# Mutating a minibinder against a Nevskiaceae ribonuclease T(2)

A loop tyrosine stood out on the surface of ribonuclease T(2) from Nevskiaceae, in a site it shared with histidines, arginines and several acidic side chains. This protein was the target of a 70-residue helical minibinder.

Target sequence: MRALASLLLGLCLAVSSSACRAEAPPAKAAAPFDYWILALSWSPEYCASAKGNGEQQCERSYQFVVHGLWPQYEIGYPRDCQRVDRVPSSLVERMLPLMPSERLIEHEWRKHGACSGLDVKEYFLQTERARRRLVIPDAYASPQKPISTNVAEIERNFIKANPGLTAEGIALGCKSRWLSEVRICLNQEFGFRDCGRDVSDRCRGSVSIRPSNPGRR

Starting binder: MTEDELLDLMDEYRQRRGSNEEVEDFFADVLDRFRRIRNGELDDDDAEYSPNGWLDSAEDFEALMEALLA

Computed backbone of the complex, before any changes:
Amino acid sequence: MRALASLLLGLCLAVSSSACRAEAPPAKAAAPFDYWILALSWSPEYCASAKGNGEQQCERSYQFVVHGLWPQYEIGYPRDCQRVDRVPSSLVERMLPLMPSERLIEHEWRKHGACSGLDVKEYFLQTERARRRLVIPDAYASPQKPISTNVAEIERNFIKANPGLTAEGIALGCKSRWLSEVRICLNQEFGFRDCGRDVSDRCRGSVSIRPSNPGRR
Amino acid sequence: MTEDELLDLMDEYRQRRGSNEEVEDFFADVLDRFRRIRNGELDDDDAEYSPNGWLDSAEDFEALMEALLA
């Protein structure tokens, strides 16, 4: 006889099997929101701003970085959700390649992740999953000169790189004429969908894109 | 755009499309941002971390309400 079978005295044999099955993933509760925004920040533009001064991100050559993964309603978004979970330091370290600011990682959990109905670990795993869904067009991988373009061309490049994405599923943010952010709307299964009516392009007319920063020494 | 014009457009939305708790919370947030801009109280960190952080000018609020009412 196996000593392990006897050790399951507290449980084990049939009840362990049943308990293991009963502890299999529970049926997921319906999400408390309608869809996701994956927000990408254009790091060269962020670093050109006053907020970028002294930021460690701005001492390296980044391009699009994850700003956040935001729960949305069809109109509006959840906010002021209370959670006591902290972001463990090991999870911060895991996320830094995608979100190169500990301050941002903590803030995005507190302001947005806490509203998702997910625990902190699962929220950031879903953030990684959402980011892997999206292909960045080659034009934006490492531009060496300023890009002069427009809203329609940027969206066309993203759509070409991402089958199933439409112009209605993208919103572009600008500071003046300079591209600062791209928002991608995703359903709960991370399929592309149209954004809600409250989410639309902020960029108008011509758009400029800052070149990659080669990094500061 | 004035605050009264913004409020009138929000009332028009309620008449044409109805409302719920989520819409009313969104409108409250939009109004709060509008008032803070008028008062010079805007914090760039709030703008960075909020979906409505792109609302900076009268034209932005007009475009939002146009999109909602379209």
């Amino acid at each position: 006889m196996r000593a392990l079978a006897s050790l399951l005295l507290g449980l084990c044999l049939a009840v362990s099997s049943s308990a293991c099955r009963a502890e299999a993933p529970p049926a997921k509760a319906a999400a408390p929101f309608d869809y996701w925004i994956l927000a990408l920040s254009w790091s060269p533009e962020y670093c050109a701003s006053a907020k970028g001064n002294g930021e460690q991100q701005c001492e390296r050559s980044y391009q699009f970085v994850v700003h956040g993964l935001w729960p949305q309603y069809e109109i509006g978004y959840p906010r002021d959700c209370q959670r006591v979970d902290r972001v463990p330091s090991s999870l911060v370290e895991r996320m830094l390649p995608l979100m190169p600011s500990e301050r941002l990682i903590e803030h995005e959990w507190r302001k947005h992740g806490a509203c998702s109905g997910l625990d902190v670990k699962e929220y950031f795993l879903q953030t990684e999953r959402a980011r892997r869904r999206l292909v960045i067009p080659d034009a934006y991988a490492s531009p060496q000169k300023p890009i002069s373009t427009n809203v329609a061309e940027i969206e066309r490049n993203f759509i070409k790189a991402n089958p199933g994405l439409t112009a209605e599923g993208i919103a572009l943010g600008c500071k003046s004429r300079w591209l600062s952010e791209v928002r991608i709307c995703l359903n709960q299964e991370f399929g592309f969908r149209d954004c809600g009516r409250d989410v639309s392009d902020r960029c108008r007319g011509s758009v400029s894109i800052r070149p990659s920063n080669p990094g500061r020494r | 755009m004035t605050e009264d014009e913004l409020l009138d457009l929000m009332d028009e939305y309620r008449q044409r499309r109805g409302s719920n708790e989520e819409v009313e919370d969104f409108f409250a947030d939009v109004l709060d941002r509008f008032r803070r801009i008028r008062n010079g109280e805007l914090d760039d960190d709030d703008a960075e971390y909020s979906p409505n952080g792109w609302l900076d000018s009268a034209e932005d609020f007009e475009a939002l309400m146009e999109a909602l009412l379209a």

All structures and changes in binding were computed, and none was measured. Each variant was built on the best design so far, the parent, and compared with it.

## 1. E22M and L68Y

For predicted binding, E22M with L68Y was very harmful. In the parent, binder Glu22 lay against target Tyr73, near the like charge of Asp34, while binder Leu68 in helix 4 rested on target Arg197 and Asp198. The variant could not be placed reliably. Tyrosine may have been too bulky at 68, but the two effects could not be separated.

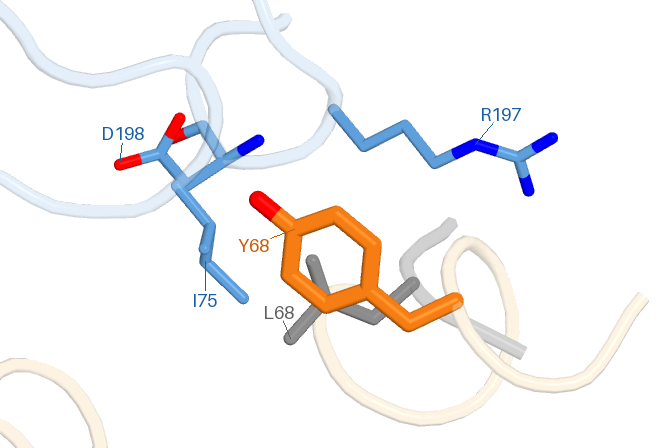
L68Y beside target Ile75, Arg197 and Asp198, with the old side chain gray, the new one orange and target residues blue. In every panel, a dashed line is a polar contact in that particular model; only those that persist from model to model count as bonds in the text.

## 2. F26N, P51I and E59N

With F26N, P51I and E59N, the modelled interface was likely far worse than the parent's, and its geometry was uncertain. Binder Phe26 had covered target Ile75, Gly76 and Asp198. Binder Pro51 had met target Trp70 and Tyr77, with a backbone hydrogen bond to Arg183, whereas binder Glu59 only grazed target Arg204. Losing an aromatic face and a loop-stiffening proline seemed the likelier causes.

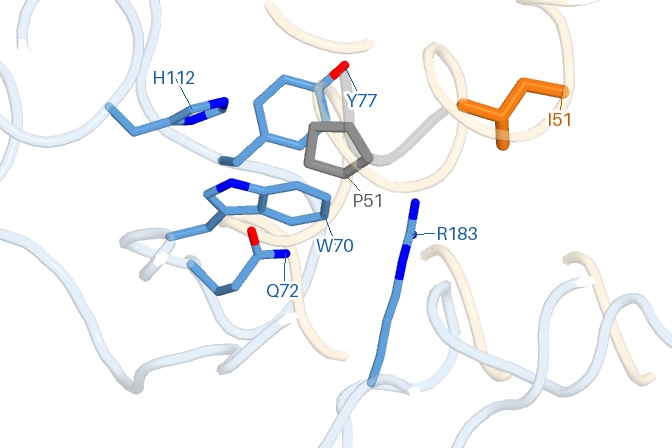
P51I overlaid on the parent's pose, near target Trp70, Tyr77, His112 and Arg183.

## 3. D25Y, W54F and L68E

Carrying D25Y, W54F and L68E, the binder was predicted to bind far worse than the parent. No trustworthy pose emerged. Binder Asp25 had formed a salt bridge with target Arg79. Binder Trp54 had lain across target Ala171, Leu172, Gly173, Glu181, Arg183 and Arg202, hydrogen-bonding to Glu181. Phenylalanine is smaller and lacks the indole NH, and glutamate at 68 could have repelled target Asp198, so each mutation was suspect.

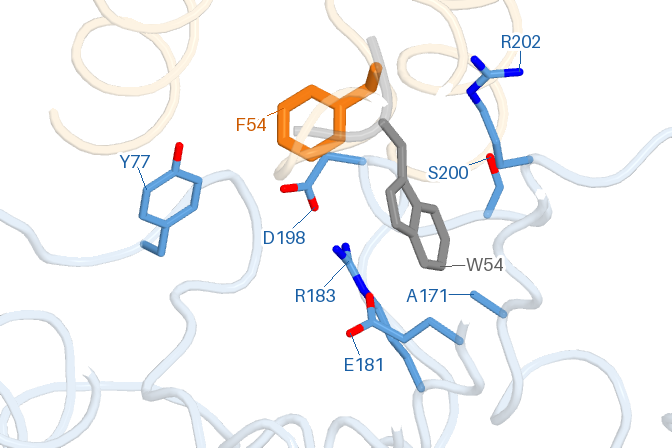
W54F overlaid on the parent's pose, among target Ala171, Glu181, Arg183 and Arg202.

## 4. I37F and Y49F

After I37F and Y49F, computed binding appeared unchanged. Binder position 37 had no lasting target contact in either form. Binder Tyr49, in helix 3, had touched target Arg103, Leu104 and His107, hydrogen-bonding to Arg103 and, through backbone, to His112. Phenylalanine kept only the His107 contact, suggesting that the hydroxyl added little. The parent was retained.

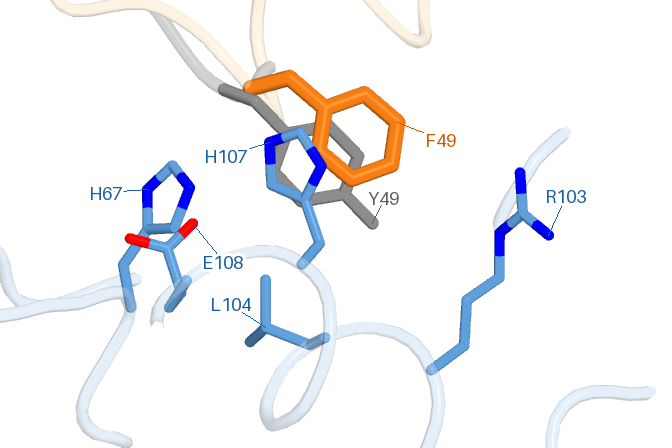
Y49F near target Arg103, Leu104 and His107.

## 5. V23N, F26M and E48M

The expected effect of V23N, F26M and E48M was much weaker binding. Binder Val23 had pressed against target Ile75, which asparagine hardly reached. Binder Met26 preserved the phenylalanine's contacts, and Met48 kept a backbone hydrogen bond to target His67 while adding contact with Tyr46. A polar amide beside Ile75 was a plausible cost, though the contacts did not explain so large a loss.

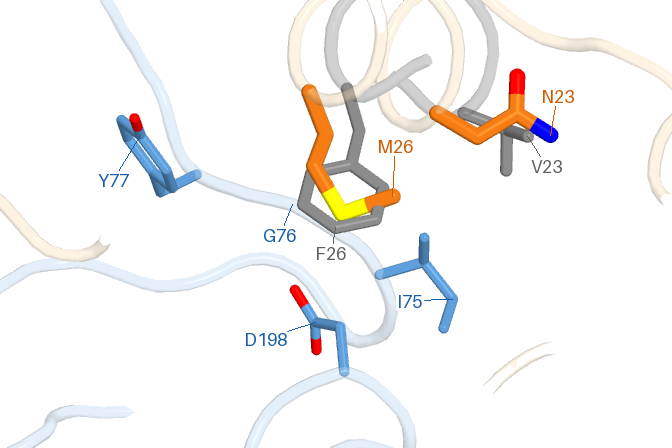
F26M and V23N beside target Ile75, Gly76, Tyr77 and Asp198.

## 6. E48P and L68Y

When E48P and L68Y were tried, binding dropped sharply in the model. The complex had no dependable arrangement. Proline lacks a backbone NH and could have distorted helix 3, where binder Glu48 made its backbone hydrogen bond to target His67. Tyrosine at 68 again replaced the leucine on target Arg197 and Asp198, and again its own effect was not isolated.

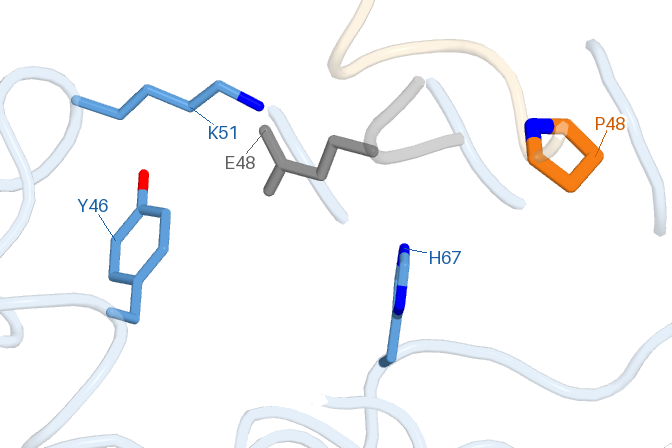
E48P overlaid on the parent's pose, near target Tyr46, Lys51 and His67.

## 7. E22R and R36K

E22R with R36K was beneficial for predicted binding. Binder Arg22, in helix 2, stayed against target Tyr73 and formed a salt bridge with Asp34, where glutamate had presented a like charge. Binder position 36 made no persistent target contact before or after. Turning repulsion into attraction was therefore the likelier explanation. This variant became the parent.

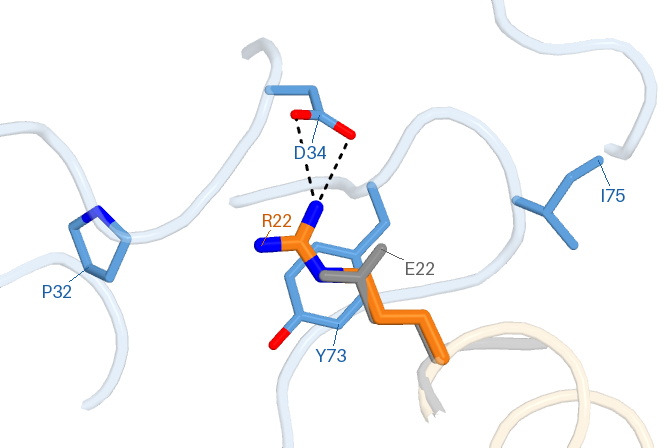
E22R with target Pro32, Asp34, Tyr73 and Ile75.

## 8. Y49D and A67R

With Y49D and A67R, the modelled interface was probably on a par with the parent's. Binder Asp49 gave up target Leu104 but gained hydrogen bonds to His67 and His107 and a salt bridge with Lys111, while approaching the negative Glu108. Binder Arg67 hydrogen-bonded to target Ser200 and the backbone of Arg197, both only brushed by alanine.

Elsewhere, binder Val23 left target Ile75, Pro51 left target His112, and Trp54 lost its hydrogen bond to target Glu181. Gains and losses may have cancelled, and neither mutation was kept.

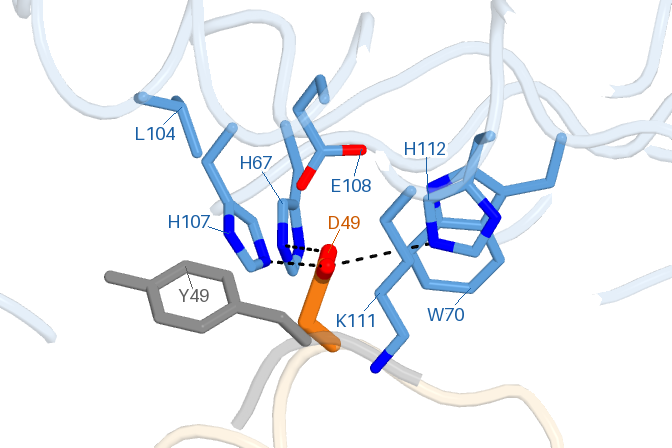
Y49D among target His67, Leu104, His107, Glu108 and Lys111.

## 9. D29I, N52W and A70Y

The binder bearing D29I, N52W and A70Y was predicted to bind worse than the parent. Isoleucine at 29 touched target Tyr77 and Arg79 but lost the aspartate's hydrogen bond to the former and salt bridge with the latter. Binder Trp52 reached target Tyr77 and Asp198, where asparagine had only skimmed Tyr77. Binder Tyr70 lost the terminal alanine's backbone hydrogen bond to target Arg197. The added bulk apparently did not repay these losses.

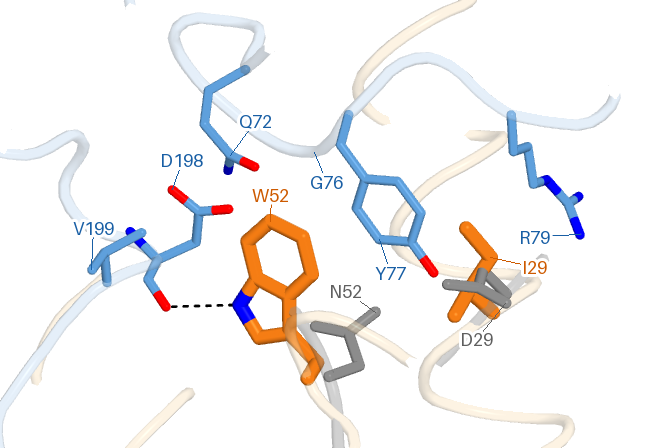
N52W and D29I around target Gly76, Tyr77, Arg79 and Asp198.

## 10. D29Y, D44L and P51A

Computed binding after D29Y, D44L and P51A was greatly reduced, and the binder shifted on the target. Binder Tyr29 met target Gly76 and Asp198 instead of Tyr77 and Arg79. Binder Leu44 lay on target Arg103 and His107, whereas aspartate had just reached Lys51. Binder Ala51 held none of the proline's contacts with target Trp70, Tyr77, His112 and Arg183. The proline may have helped seat the loop, although crowding at 29 could also have moved the binder.

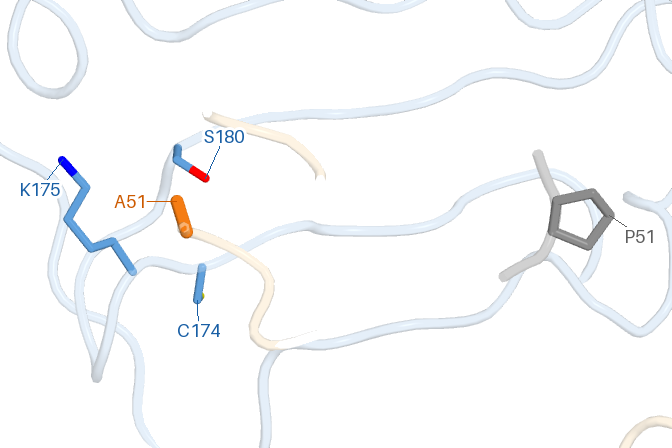
P51A, with the parent laid onto the new pose, near target Cys174, Lys175 and Ser180.

## 11. V23I, D29A and N52L

The likely effect of V23I, D29A and N52L was stronger binding in the model. Binder Ile23 maintained contact with target Ile75. Binder Ala29 still touched target Arg79, without the aspartate's salt bridge or its hydrogen bond to Tyr77. Binder Leu52 settled against target Tyr77, and binder Phe26 now reached that ring too.

A small residue at 29 may have let nonpolar neighbors close around the tyrosine, which the bulkier isoleucine and tryptophan of variant 9 perhaps did less well. No single mutation could be credited. All three went into the new parent.

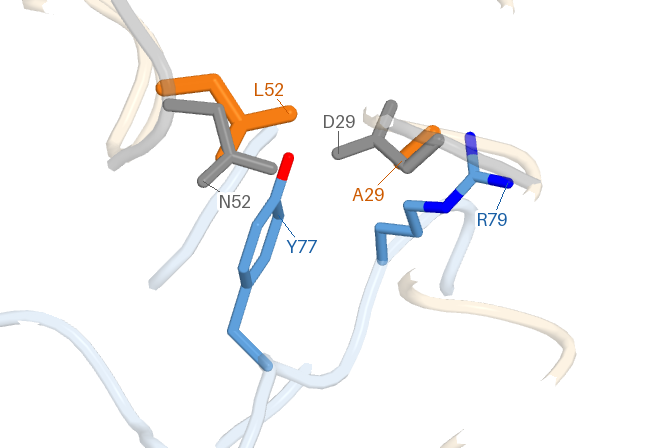
D29A and N52L beside target Tyr77 and Arg79.

## 12. R22I and F26L

Once R22I and F26L were introduced, predicted binding fell. Binder Ile22 remained on target Tyr73 but could not pair with Asp34. Binder Leu26 touched only target Gly76, where phenylalanine had also spanned Ile75, Tyr77 and Asp198, and binder Tyr13 lost contact with target Ile75. Both the missing charge and the reduced coverage plausibly contributed.

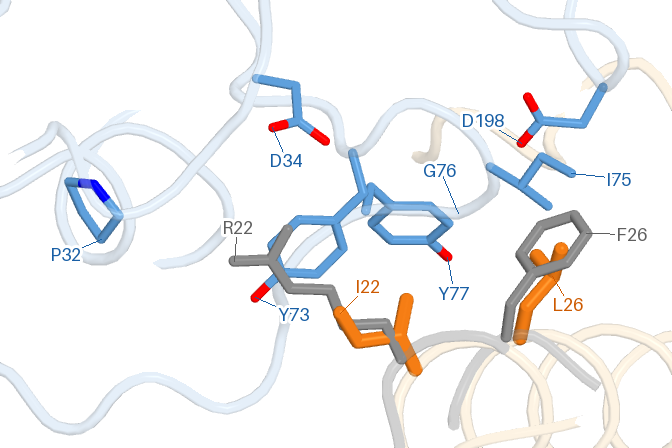
F26L and R22I near target Asp34, Tyr73, Ile75, Gly76 and Tyr77.

## 13. W54H and L68A

W54H with L68A was highly detrimental to predicted binding. The binder's position could not be established. Histidine can donate a hydrogen bond, but offers much less surface than the tryptophan lying between target Ala171, Glu181, Arg183 and Arg202. Alanine likewise removed most of the binder side chain that met target Ile75, Arg197 and Asp198. Either truncation could have loosened the complex.

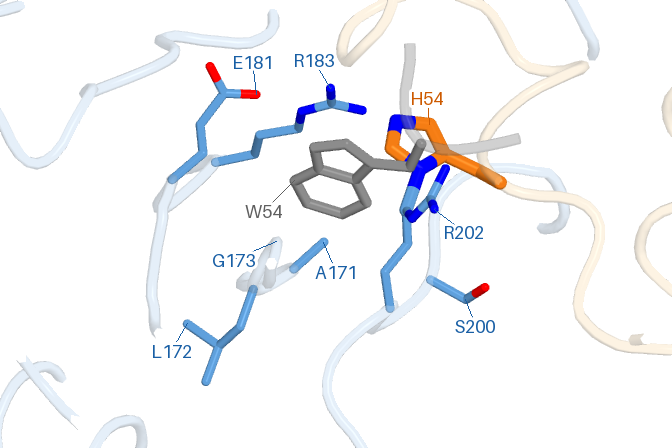
W54H among target Ala171, Leu172, Gly173, Glu181, Arg183 and Arg202.

## 14. D25P and L55F

With D25P and L55F, the computed interface was likely much poorer than the parent's, with no credible pose. Binder Asp25 had held target Arg79 through a salt bridge and a backbone hydrogen bond. Proline removed the charge and could have kinked helix 2. Binder Leu55 had only marginal contact with target Arg202, making position 25 the more obvious suspect.

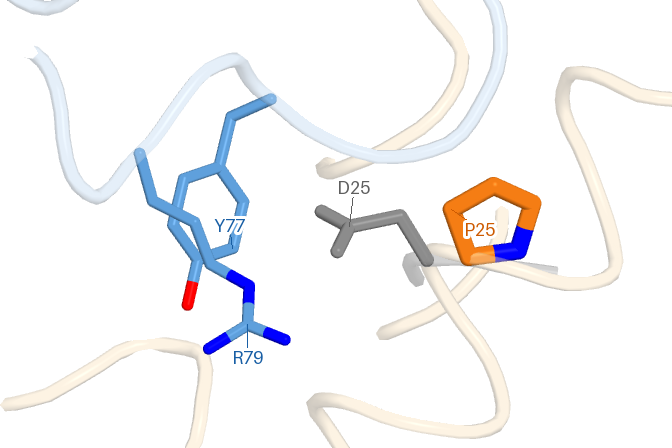
D25P overlaid on the parent's pose, beside target Tyr77 and Arg79.

## 15. Y13Q, R22K and D45S

Carrying Y13Q, R22K and D45S, the binder was expected to bind far more weakly than the parent. Its placement was uncertain. Binder Tyr13, in helix 1, had touched target Ile75, and binder Asp45 had paired with target Arg103 while contacting His107. Glutamine removed the ring and serine the charge. Lysine at 22 stayed positive, but whether it could replace arginine at target Asp34 remained unresolved.

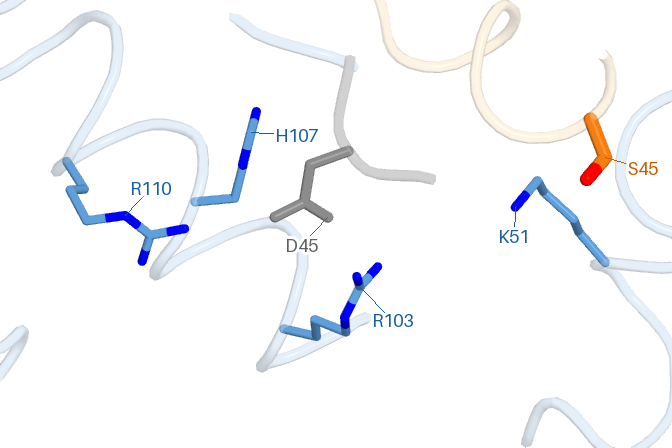
D45S overlaid on the parent's pose, near target Lys51, Arg103, His107 and Arg110.

## The resulting design

Variant 11 was the best overall, carrying E22R, V23I, D29A, R36K and N52L. It was predicted to bind better than the starting design, and its interface was modelled with confidence.

Final binder: MTEDELLDLMDEYRQRRGSNERIEDFFAAVLDRFRKIRNGELDDDDAEYSPLGWLDSAEDFEALMEALLA

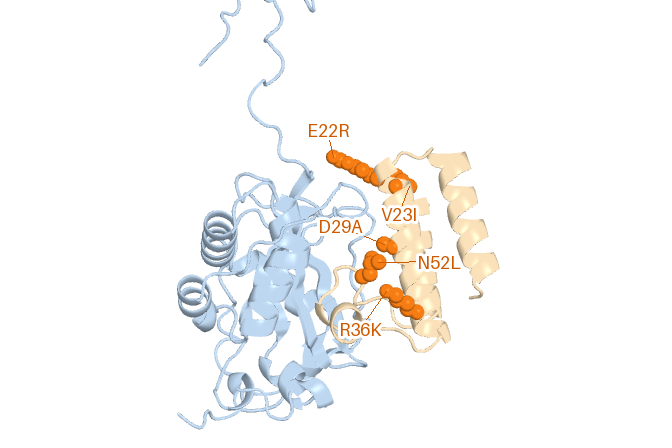
The final complex, with the target pale blue, the binder pale orange and side chains that differ from the start as orange spheres.

## What the target wanted

The predictions favored nonpolar coverage of the target's Ile75–Tyr77 loop, supplied by binder Tyr13, Ile23, Phe26, Leu52 and Leu68, with a small alanine at 29. They also favored keeping binder Pro51 against target Trp70 and Tyr77, and the broad indole of Trp54 against target Glu181, Arg183 and Arg202. Around these, they favored complementary charges: arginine at binder position 22 for target Asp34, and aspartates at 25 and 45 for target Arg79 and Arg103. Binder position 49 was more permissive, accommodating phenylalanine or aspartate with little predicted change.

The predictions argued against a negative charge facing target Asp34, prolines within the binder's contacting helices, smaller side chains at 26 or 54, bulky ones at 29, and replacing Leu68. Because mutations always came in groups, these preferences remained inferences about individual positions.